# An antibody Fv against an Aeropyrum C2H2-type protein

A phenylalanine set in a loop between two cysteines is the landmark of this site. It belongs to the target, a C2H2-type domain-containing protein from Aeropyrum, of which the sequence below may be just one domain.

Target: MAGSSIAARVARMAAFGEGLEEGDLSPHLAYAAAQVADLLKWETGVCPFCGRRLQSRRGYYIHLVRVHSGDIARLVDRVAERGASRRGL

Starting Fv: VH: QVQLQQSGAELVRPGTSVKISCKASGYTFTNYIIGWVKQRPGHGLEWIGDIYPGDGDTNYNEKFKGKATLTADTSSSTAYMQLSSLTSEDSAVYFCATQSLMDDYWGQGTTLTVSS VL: DIQMTQSSSSFSVSLGDRTTITCKASEDVKYALAWFQQKPGNAPRLLISGKGVLATGVPSRFSGSGSGKDYTLSITSLQTEDVATYYCQQYLSTSRTFGGGTKLEIK

Predicted starting complex, target first:
């Protein structure tokens, strides 16, 4: 499968409840992506990253991809690091 | 590199208006809300409202409707809060802020003293 | 508006102790809950958001837990620099409401 970016995969799951496309993701990264998608899950239309109110799930998906792809990638990395990062704590 | 720089302290008389500025730098101003928070001594933090500079959409705490007016100037990357009909209850420190899931940035605070 | 209640306004705690601070929302906030620290004379600082995600630069002795309406901030091995007031905040709705704050003091 040609891979969408991790941000686009997370955004689809967050906006529409679709399953995460895991094909080329390590299990650790796939888990982190799923956790991030749950944090961003469509509830009230308010974007957790920026506070913008979106009127539809499709608008929310487009907003996440176009405005927050970098933020999503960073958050996935942070969640993945949290799961691995017990050394020295 | 993200900075929110607020205008300086204000000493004003009751019944007047004041406009506090919050100049943003180091990020795309139009992509994130600017929120405003009131803090009086002995009181906690009160959310006043916010503005999305990308489209001018505002949200207000009901307590502050008619008291606060939020605007943004995208050409100068500056958000403004105007407070009208000032009373001693409006004496407080006011913060502007932006917040994401991993990071937050706050202005330094603007002290407003309303004194007769 | 979603109301946020922090039942304790202050605690006195010993250095090195484990401390918890609680926050109750008037309705399910679906993990859209953040914790802030504020020291006198300073702006607040984000500590934790979502399902216990630490904000950038926050020491790992801070952790967050909870679900639904009930959330907890934990501080292990309390340090002198942790003397501050702690606020919970919901960010589920457009109205981002704060709890009343909990002040930690060292005895």
């Amino acid at each position: 499968m040609a891979g969408s970016s991790i941000a686009a995969r997370v955004a689809r799951m967050a906006a529409f409840g679709e399953g995460l496309e895991e094909g080329d993701l390590s299990p650790h990264l796939a888990y982190a992506a799923a956790q991030v998608a749950d944090l961003l899950k469509w509830e009230t239309g308010v974007c957790p990253f920026c506070g913008r109110r979106l009127q539809s799930r499709r608008g929310y998906y487009i907003h996440l991809v176009r405005v927050h792809s970098g933020d999503i990638a960073r958050l996935v990395d942070r969640v993945a690091e949290r799961g691995a990062s017990r050394r020295g704590l | 590199q993200v900075q929110l720089q607020q205008s300086g302290a204000e000493l004003v008389r009751p019944g007047t208006s004041v406009k506090i500025s919050c100049k943003a730098s180091g990020y795309t101003f139009t992509n994130y809300i600017i929120g405003w928070v009131k803090q009086r001594p002995g009181h906690g933090l009160e959310w006043i409202g916010d503005i999305y500079p990308g489209d001018g959409d505002t949200n207000y705490n009901e307590k502050f409707k008619g008291k606060a007016t939020l605007t943004a100037d995208t050409s100068s990357s500056t958000a403004y809060m105007q407070l009208s009909s000032l009373t001693s209850e409006d004496s407080a420190v006011y913060f502007c802020a932006t917040q994401s899931l991993m990071d937050d940035y706050w202005g330094q605070g603007t002290t407003l003293t309303v004194s007769s | 508006d979603i109301q946020m209640t922090q039942s304790s306004s202050s605690f006195s705690v010993s250095l090195g102790d484990r401390t918890t601070i609680t926050c109750k929302a008037s309705e399910d906030v679906k993990y859209a809950l953040a914790w802030f620290q504020q020291k006198p004379g300073n702006a607040p600082r984000l500590l934790i958001s979502g399902k216990g995600v630490l904000a950038t630069g926050v020491p790992s002795r801070f952790s967050g837990s909870g679900s639904g309406k009930d959330y907890t901030l934990s501080i292990t091995s309390l340090q002198t620099e942790d003397v501050a007031t702690y606020y919970c905040q919901q960010y589920l709705s457009t109205s981002r409401t704060f709890g009343g704050g909990t002040k930690l003091e060292i005895k």

Every structure and effect here comes from comparing computed models, and nothing is measured. Numbering runs sequentially along each chain, rather than by an antibody scheme. Binder residues carry VH or VL, and unprefixed residues are the target's.

That phenylalanine is F49, and its loop continues through C50 and G51 to R52 and R53. Nearby, one helix presents D38 and L39, and another R74, L75, R78 and R82. Each variant is built on the best design so far, called the baseline, and compared with it.

## CDR-L2 and CDR-H2 beside the arginines

When VL A55P is introduced, predicted binding weakens. The CDR-L2 alanine only grazes R78, and proline grazes R78 and R82. Elsewhere, VH L101 loses contact with F49. Proline restricts the backbone, which may alter how the Fv sits.

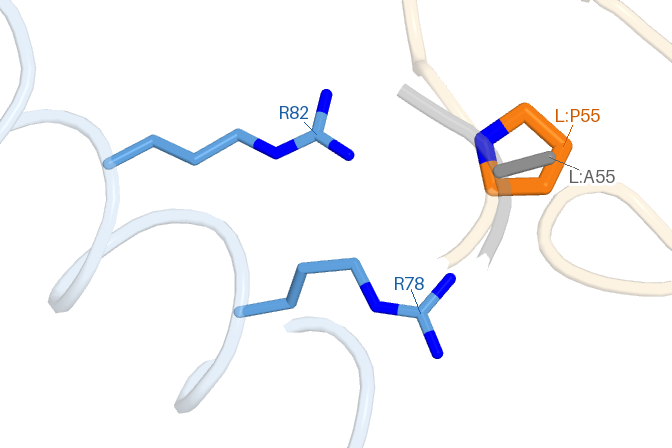
VL A55P near R78 and R82, with the old side chain gray, the new one orange and target residues blue. The close-ups each come from a single predicted structure, whose polar contacts are dashed; some don't hold up in repeat predictions, and the text doesn't count them.

The VH Y52H change hurts predicted binding. Histidine still lies against R52, as the CDR-H2 tyrosine does, but VH D57 and VH N59 lose their bonds to R53, and VH Y32 leaves C50. The smaller ring may support this edge of the interface less well.

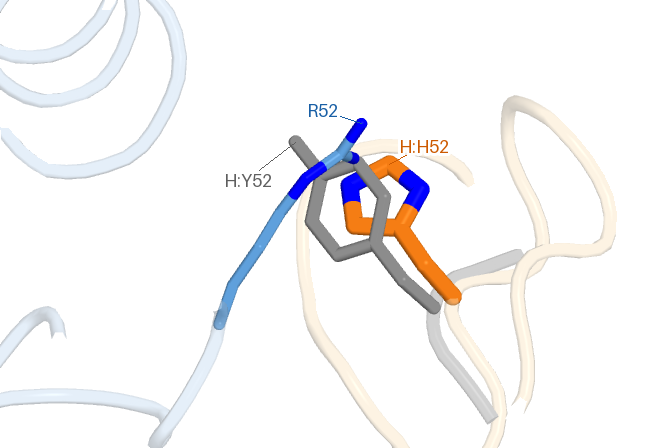
VH Y52H beside R52, with the old binder laid onto the new pose.

For VL T56N, the computed verdict is worse binding. Asparagine keeps the hydrogen bond that threonine makes to R78, yet R74 loses both its contact with VH M102 and its salt bridge with VH D103. Preserving a residue's own bond does not guarantee that the surrounding ones survive.

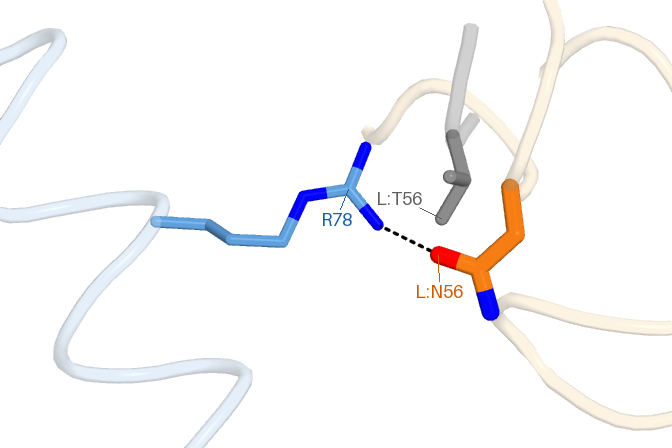
VL T56N beside R78.

Consider VH T58N, which is expected to leave binding about the same. This CDR-H2 threonine only brushes R53, and asparagine makes no lasting contact. The salt bridge from VH D57 to R53 disappears at no evident cost. The starting design remains the baseline.

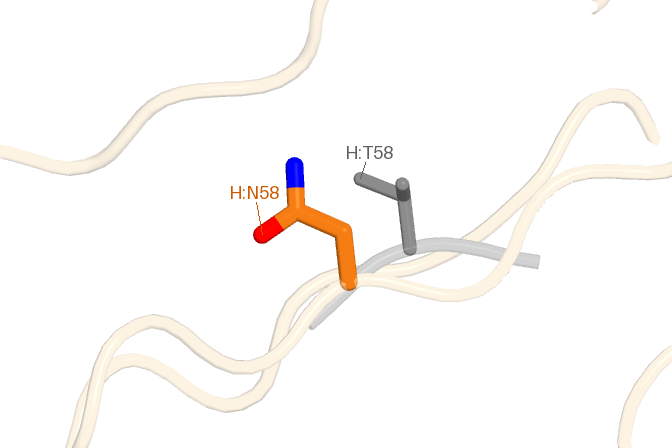
VH T58N, with no target residue close enough to be drawn.

## Around the cysteine loop and the arginine-rich helix

Next to the baseline, the VH Y32Q variant is predicted to bind better. The CDR-H1 tyrosine rests against F49, C50 and H68 and hydrogen-bonds to D71. Glutamine keeps the C50 contact and trades the rest for a hydrogen bond to the F49 backbone. A flexible amide seems to suit the loop's exposed main chain better than a broad ring does. This change enters the baseline.

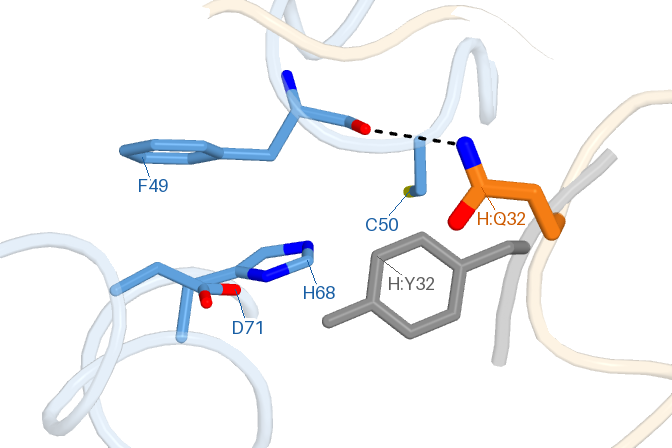
VH Y32Q with F49, C50, H68 and D71.

Variant VL T56I has lower predicted affinity. Isoleucine has no hydroxyl, so the hydrogen bond to R78 gives way to a glancing contact. The links from VH N59 to R53 and from VH D103 to R74 also go. A nonpolar side chain looks like a poor partner for this arginine.

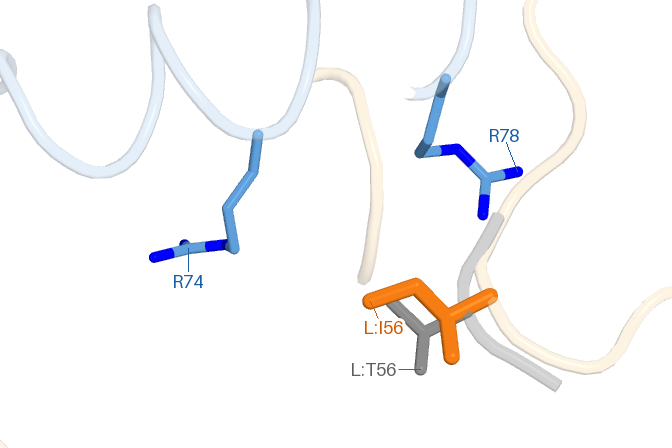
VL T56I near R74 and R78.

With VH Y52M in place, predicted binding is greatly weakened. Tyrosine lies against R52, but the methionine variant cannot be placed on the target with confidence, so its contacts are unknown. Together with the histidine result, this suggests that a large, flat ring matters here, plausibly as a surface for the arginine.

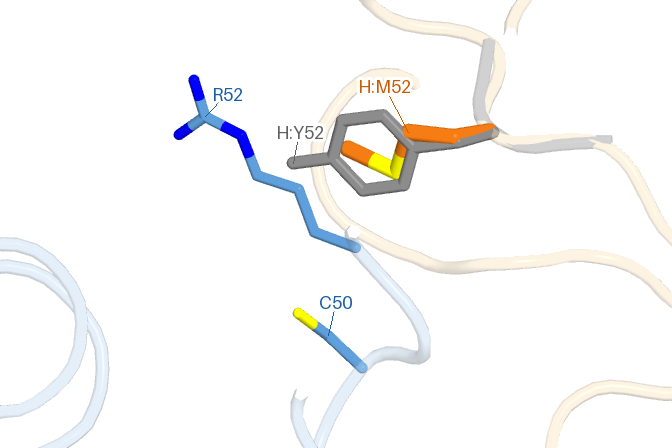
VH Y52M near C50 and R52, with the variant laid onto the earlier design's pose.

The VH D103L change badly hurts predicted binding. The CDR-H3 aspartate forms a salt bridge with R74, whereas leucine finds no stable partner and the Fv shifts. New bonds form to the backbones of P48 and F49 and to E43, but VH L101 leaves F49, VH M102 leaves D71 and VH N59 releases R53. A negative charge near this basic helix may help set the Fv's orientation.

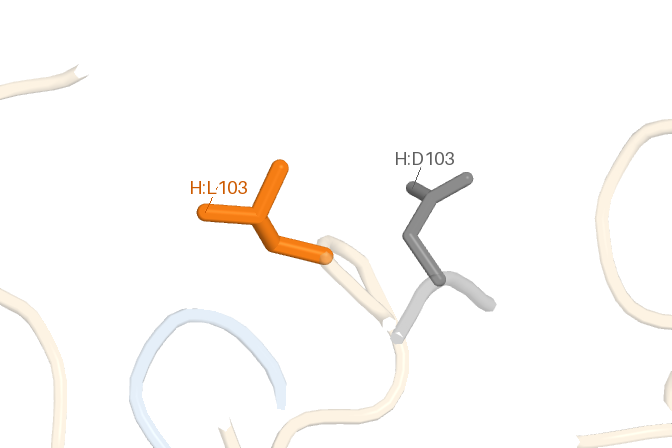
VH D103L, with the old binder laid onto the new pose and no target residue close enough to be drawn.

The computed verdict on VL T94V is worse binding. In this baseline the CDR-L3 threonine just skims V46 and R53, while valine settles against V46. The two are similar in shape, so the missing hydroxyl may matter, but the contacts do not explain the loss.

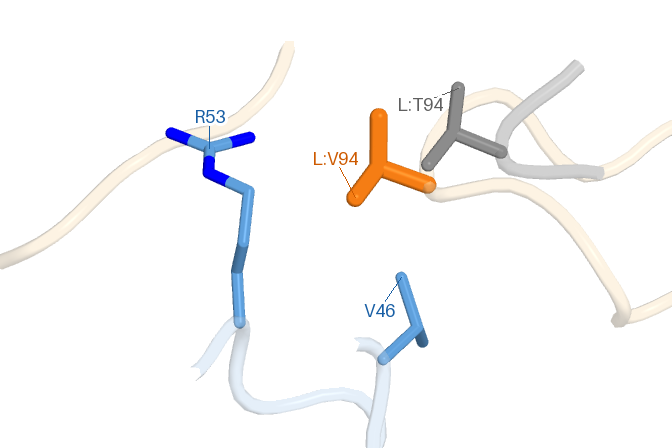
VL T94V near V46 and R53.

Take VH S100V, which is expected to worsen binding sharply. The CDR-H3 serine sits against F49, but valine hardly reaches it and the Fv moves. VH Q99 picks up P48 and F49, and VH I33 trades its snug fit against C50 for one against R52. The hydrogen bonds from VH Q32 to F49 and from VH N59 to R53 are lost. There may be too little room for a branched, nonpolar side chain.

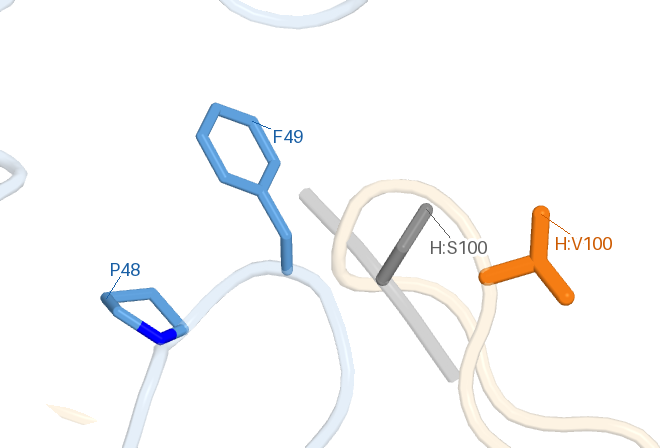
VH S100V beside P48 and F49.

Against the baseline, the VH I33R variant binds better in the model. Isoleucine touches C50 and G51 and makes a backbone-to-backbone hydrogen bond with C50. Arginine keeps that bond and the G51 contact, and adds a hydrogen bond to the G51 backbone. VH Y52 now reaches G51 too. These gains apparently outweigh placing a positive charge near R53. The baseline becomes VH Y32Q+I33R.

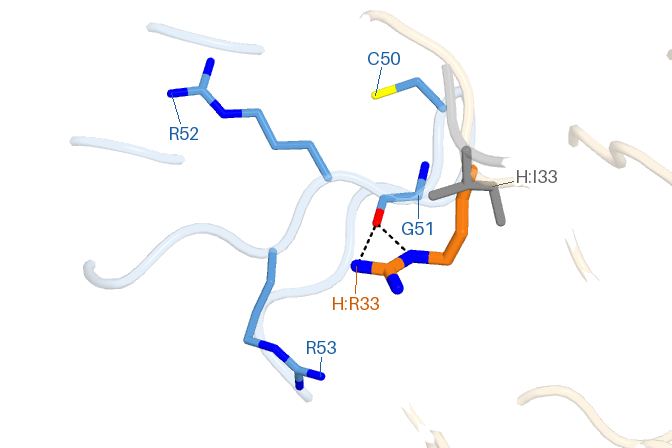
VH I33R with C50, G51, R52 and R53.

Variant VL T56I, made on this updated baseline, again has lower predicted affinity. The hydrogen bond to R78 is lost as before. This time VH M102 also leaves R78, VL K30 loses a salt bridge with E43, and VL K51 loses a backbone hydrogen bond to R82. The distant losses differ between the two backgrounds, which makes the local one the likelier cause.

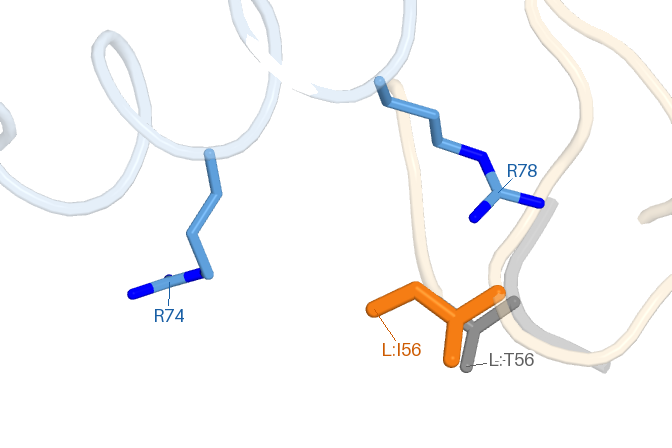
VL T56I on the updated baseline, near R74 and R78.

## CDR-H3 and the VL loops near L39

When VH L101V is introduced, predicted binding improves. Leucine contacts P48 and F49. Valine keeps both, adds L39 and forms a backbone-to-backbone hydrogen bond with P48. The shorter side chain probably lets the two main chains draw closer.

Around it, VH S100 swaps nonpolar contact with F49 for a hydrogen bond to its backbone, VH M102 gains F49 while leaving R78, and VH Y52 leaves C50. The VL K30 backbone also bonds to K41. The baseline is now VH Y32Q+I33R+L101V.

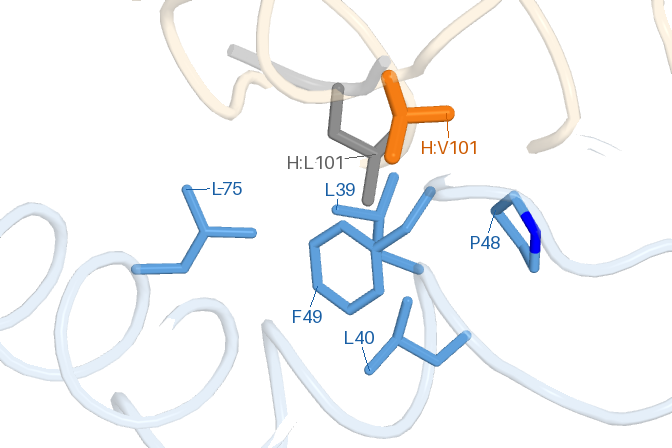
VH L101V among L39, L40, P48, F49 and L75.

The VL G50K change hurts predicted binding. The CDR-L2 glycine scarcely meets L39, while lysine lies against it and hydrogen-bonds to its backbone. VL K51 also gains L39 and a salt bridge with D38. However, VH V101 loses L39, VH M102 loses D71 and VL K30 loses K41. The long side chain may be crowding out a better fit.

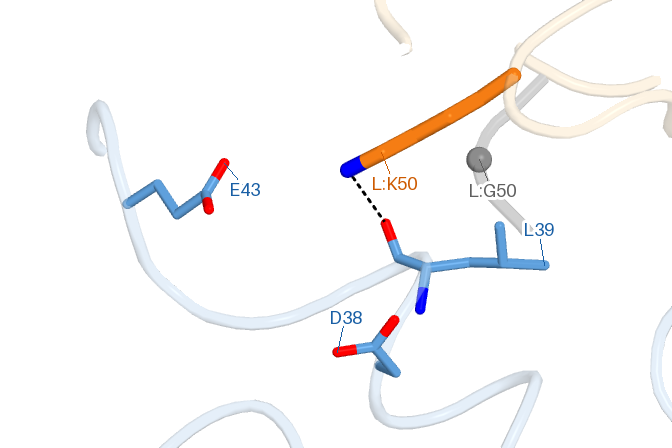
VL G50K near D38, L39 and E43.

For VL T94Y, the computed verdict is steady binding. Threonine now rests on T44. Tyrosine spreads across T44, V46 and R53, hydrogen-bonding to the T44 backbone and to R53. Why these extra contacts bring no clear gain is not apparent, and threonine stays.

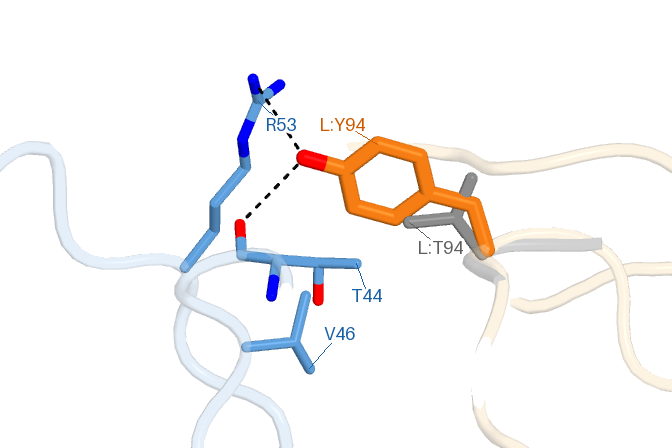
VL T94Y with T44, V46 and R53.

Consider VL Y31W, which is expected to leave binding much as it is. Either ring at this CDR-L1 position only skirts D38 and K41, although VL K51 loses contact with Q35. The position seems too peripheral for a larger ring to matter, and the baseline keeps tyrosine.

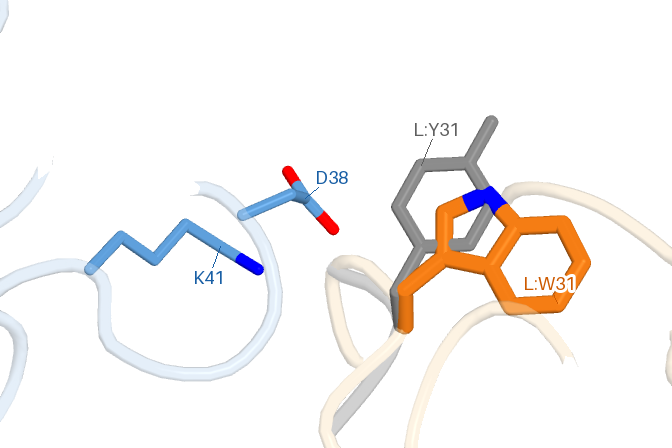
VL Y31W near D38 and K41.

Next to the baseline, the VL T56S variant is predicted to bind about equally well. Serine preserves the hydrogen bond to R78. Salt bridges appear from VH D103 to R78 and from VL K51 to D38, while VH Q32 loses its bond to F49 and VL T94 leaves T44. Given the asparagine and isoleucine results, a small hydroxyl side chain seems to be what counts. Threonine is retained.

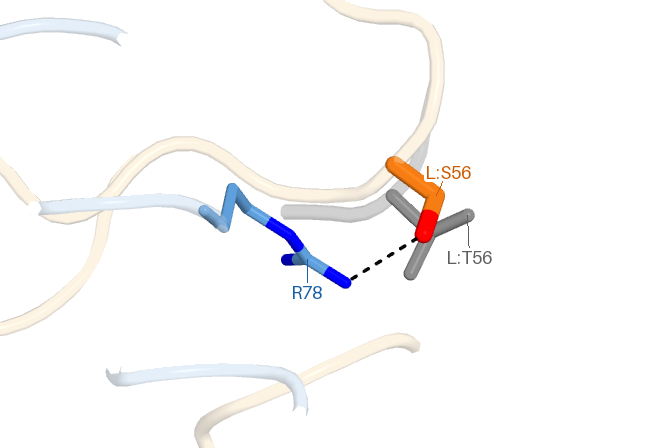
VL T56S beside R78.

## The whole interface

The best design is VH Y32Q+I33R+L101V with VL unchanged. Its interface is modelled with confidence, and its predicted binding is far better than that of the start.

Final Fv: VH: QVQLQQSGAELVRPGTSVKISCKASGYTFTNQRIGWVKQRPGHGLEWIGDIYPGDGDTNYNEKFKGKATLTADTSSSTAYMQLSSLTSEDSAVYFCATQSVMDDYWGQGTTLTVSS VL: DIQMTQSSSSFSVSLGDRTTITCKASEDVKYALAWFQQKPGNAPRLLISGKGVLATGVPSRFSGSGSGKDYTLSITSLQTEDVATYYCQQYLSTSRTFGGGTKLEIK

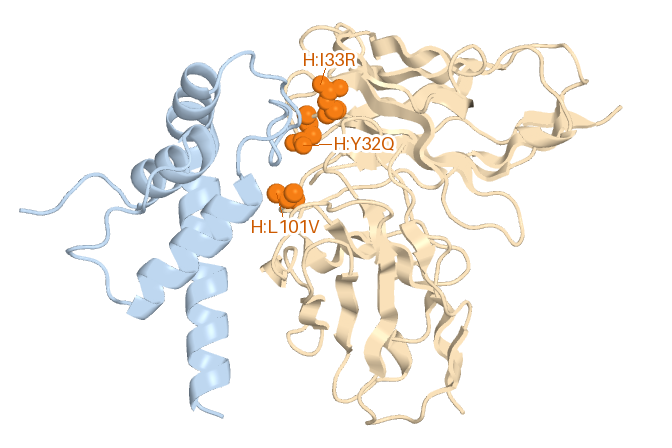
The final complex, with the target pale blue, the binder pale orange and the side chains that differ from the start as orange spheres.

Above all, the predictions favor a binder that hydrogen-bonds to the target's main chain from P48 to G51. Each retained change adds such a bond: glutamine at VH 32 to F49, arginine at VH 33 to G51, and a compact valine at VH 101, through its own backbone, to P48. Serine at VH 100 joins in, while VH V101 and VH M102 cover the nonpolar surface of L39, F49 and L75.

Around that core, they favor tyrosine at VH 52 against R52 and threonine or serine at VL 56 for R78. Aspartate at VH 103 is also preferred to leucine, although its salt bridge with R74 is absent from the final model. VH 58, VL 31 and VL 94 each tolerate an alternative without clear benefit.

The predictions argue against replacing VH Y52 with histidine or methionine, and against putting aliphatic side chains in place of the polar ones at VH 100, VH 103, VL 56 and VL 94. In CDR-L2, they also disfavor lysine at VL 50, proline at VL 55 and asparagine at VL 56. Added contacts alone are a poor guide, and the favored side chains are those that let the binder sit closely along the F49 loop.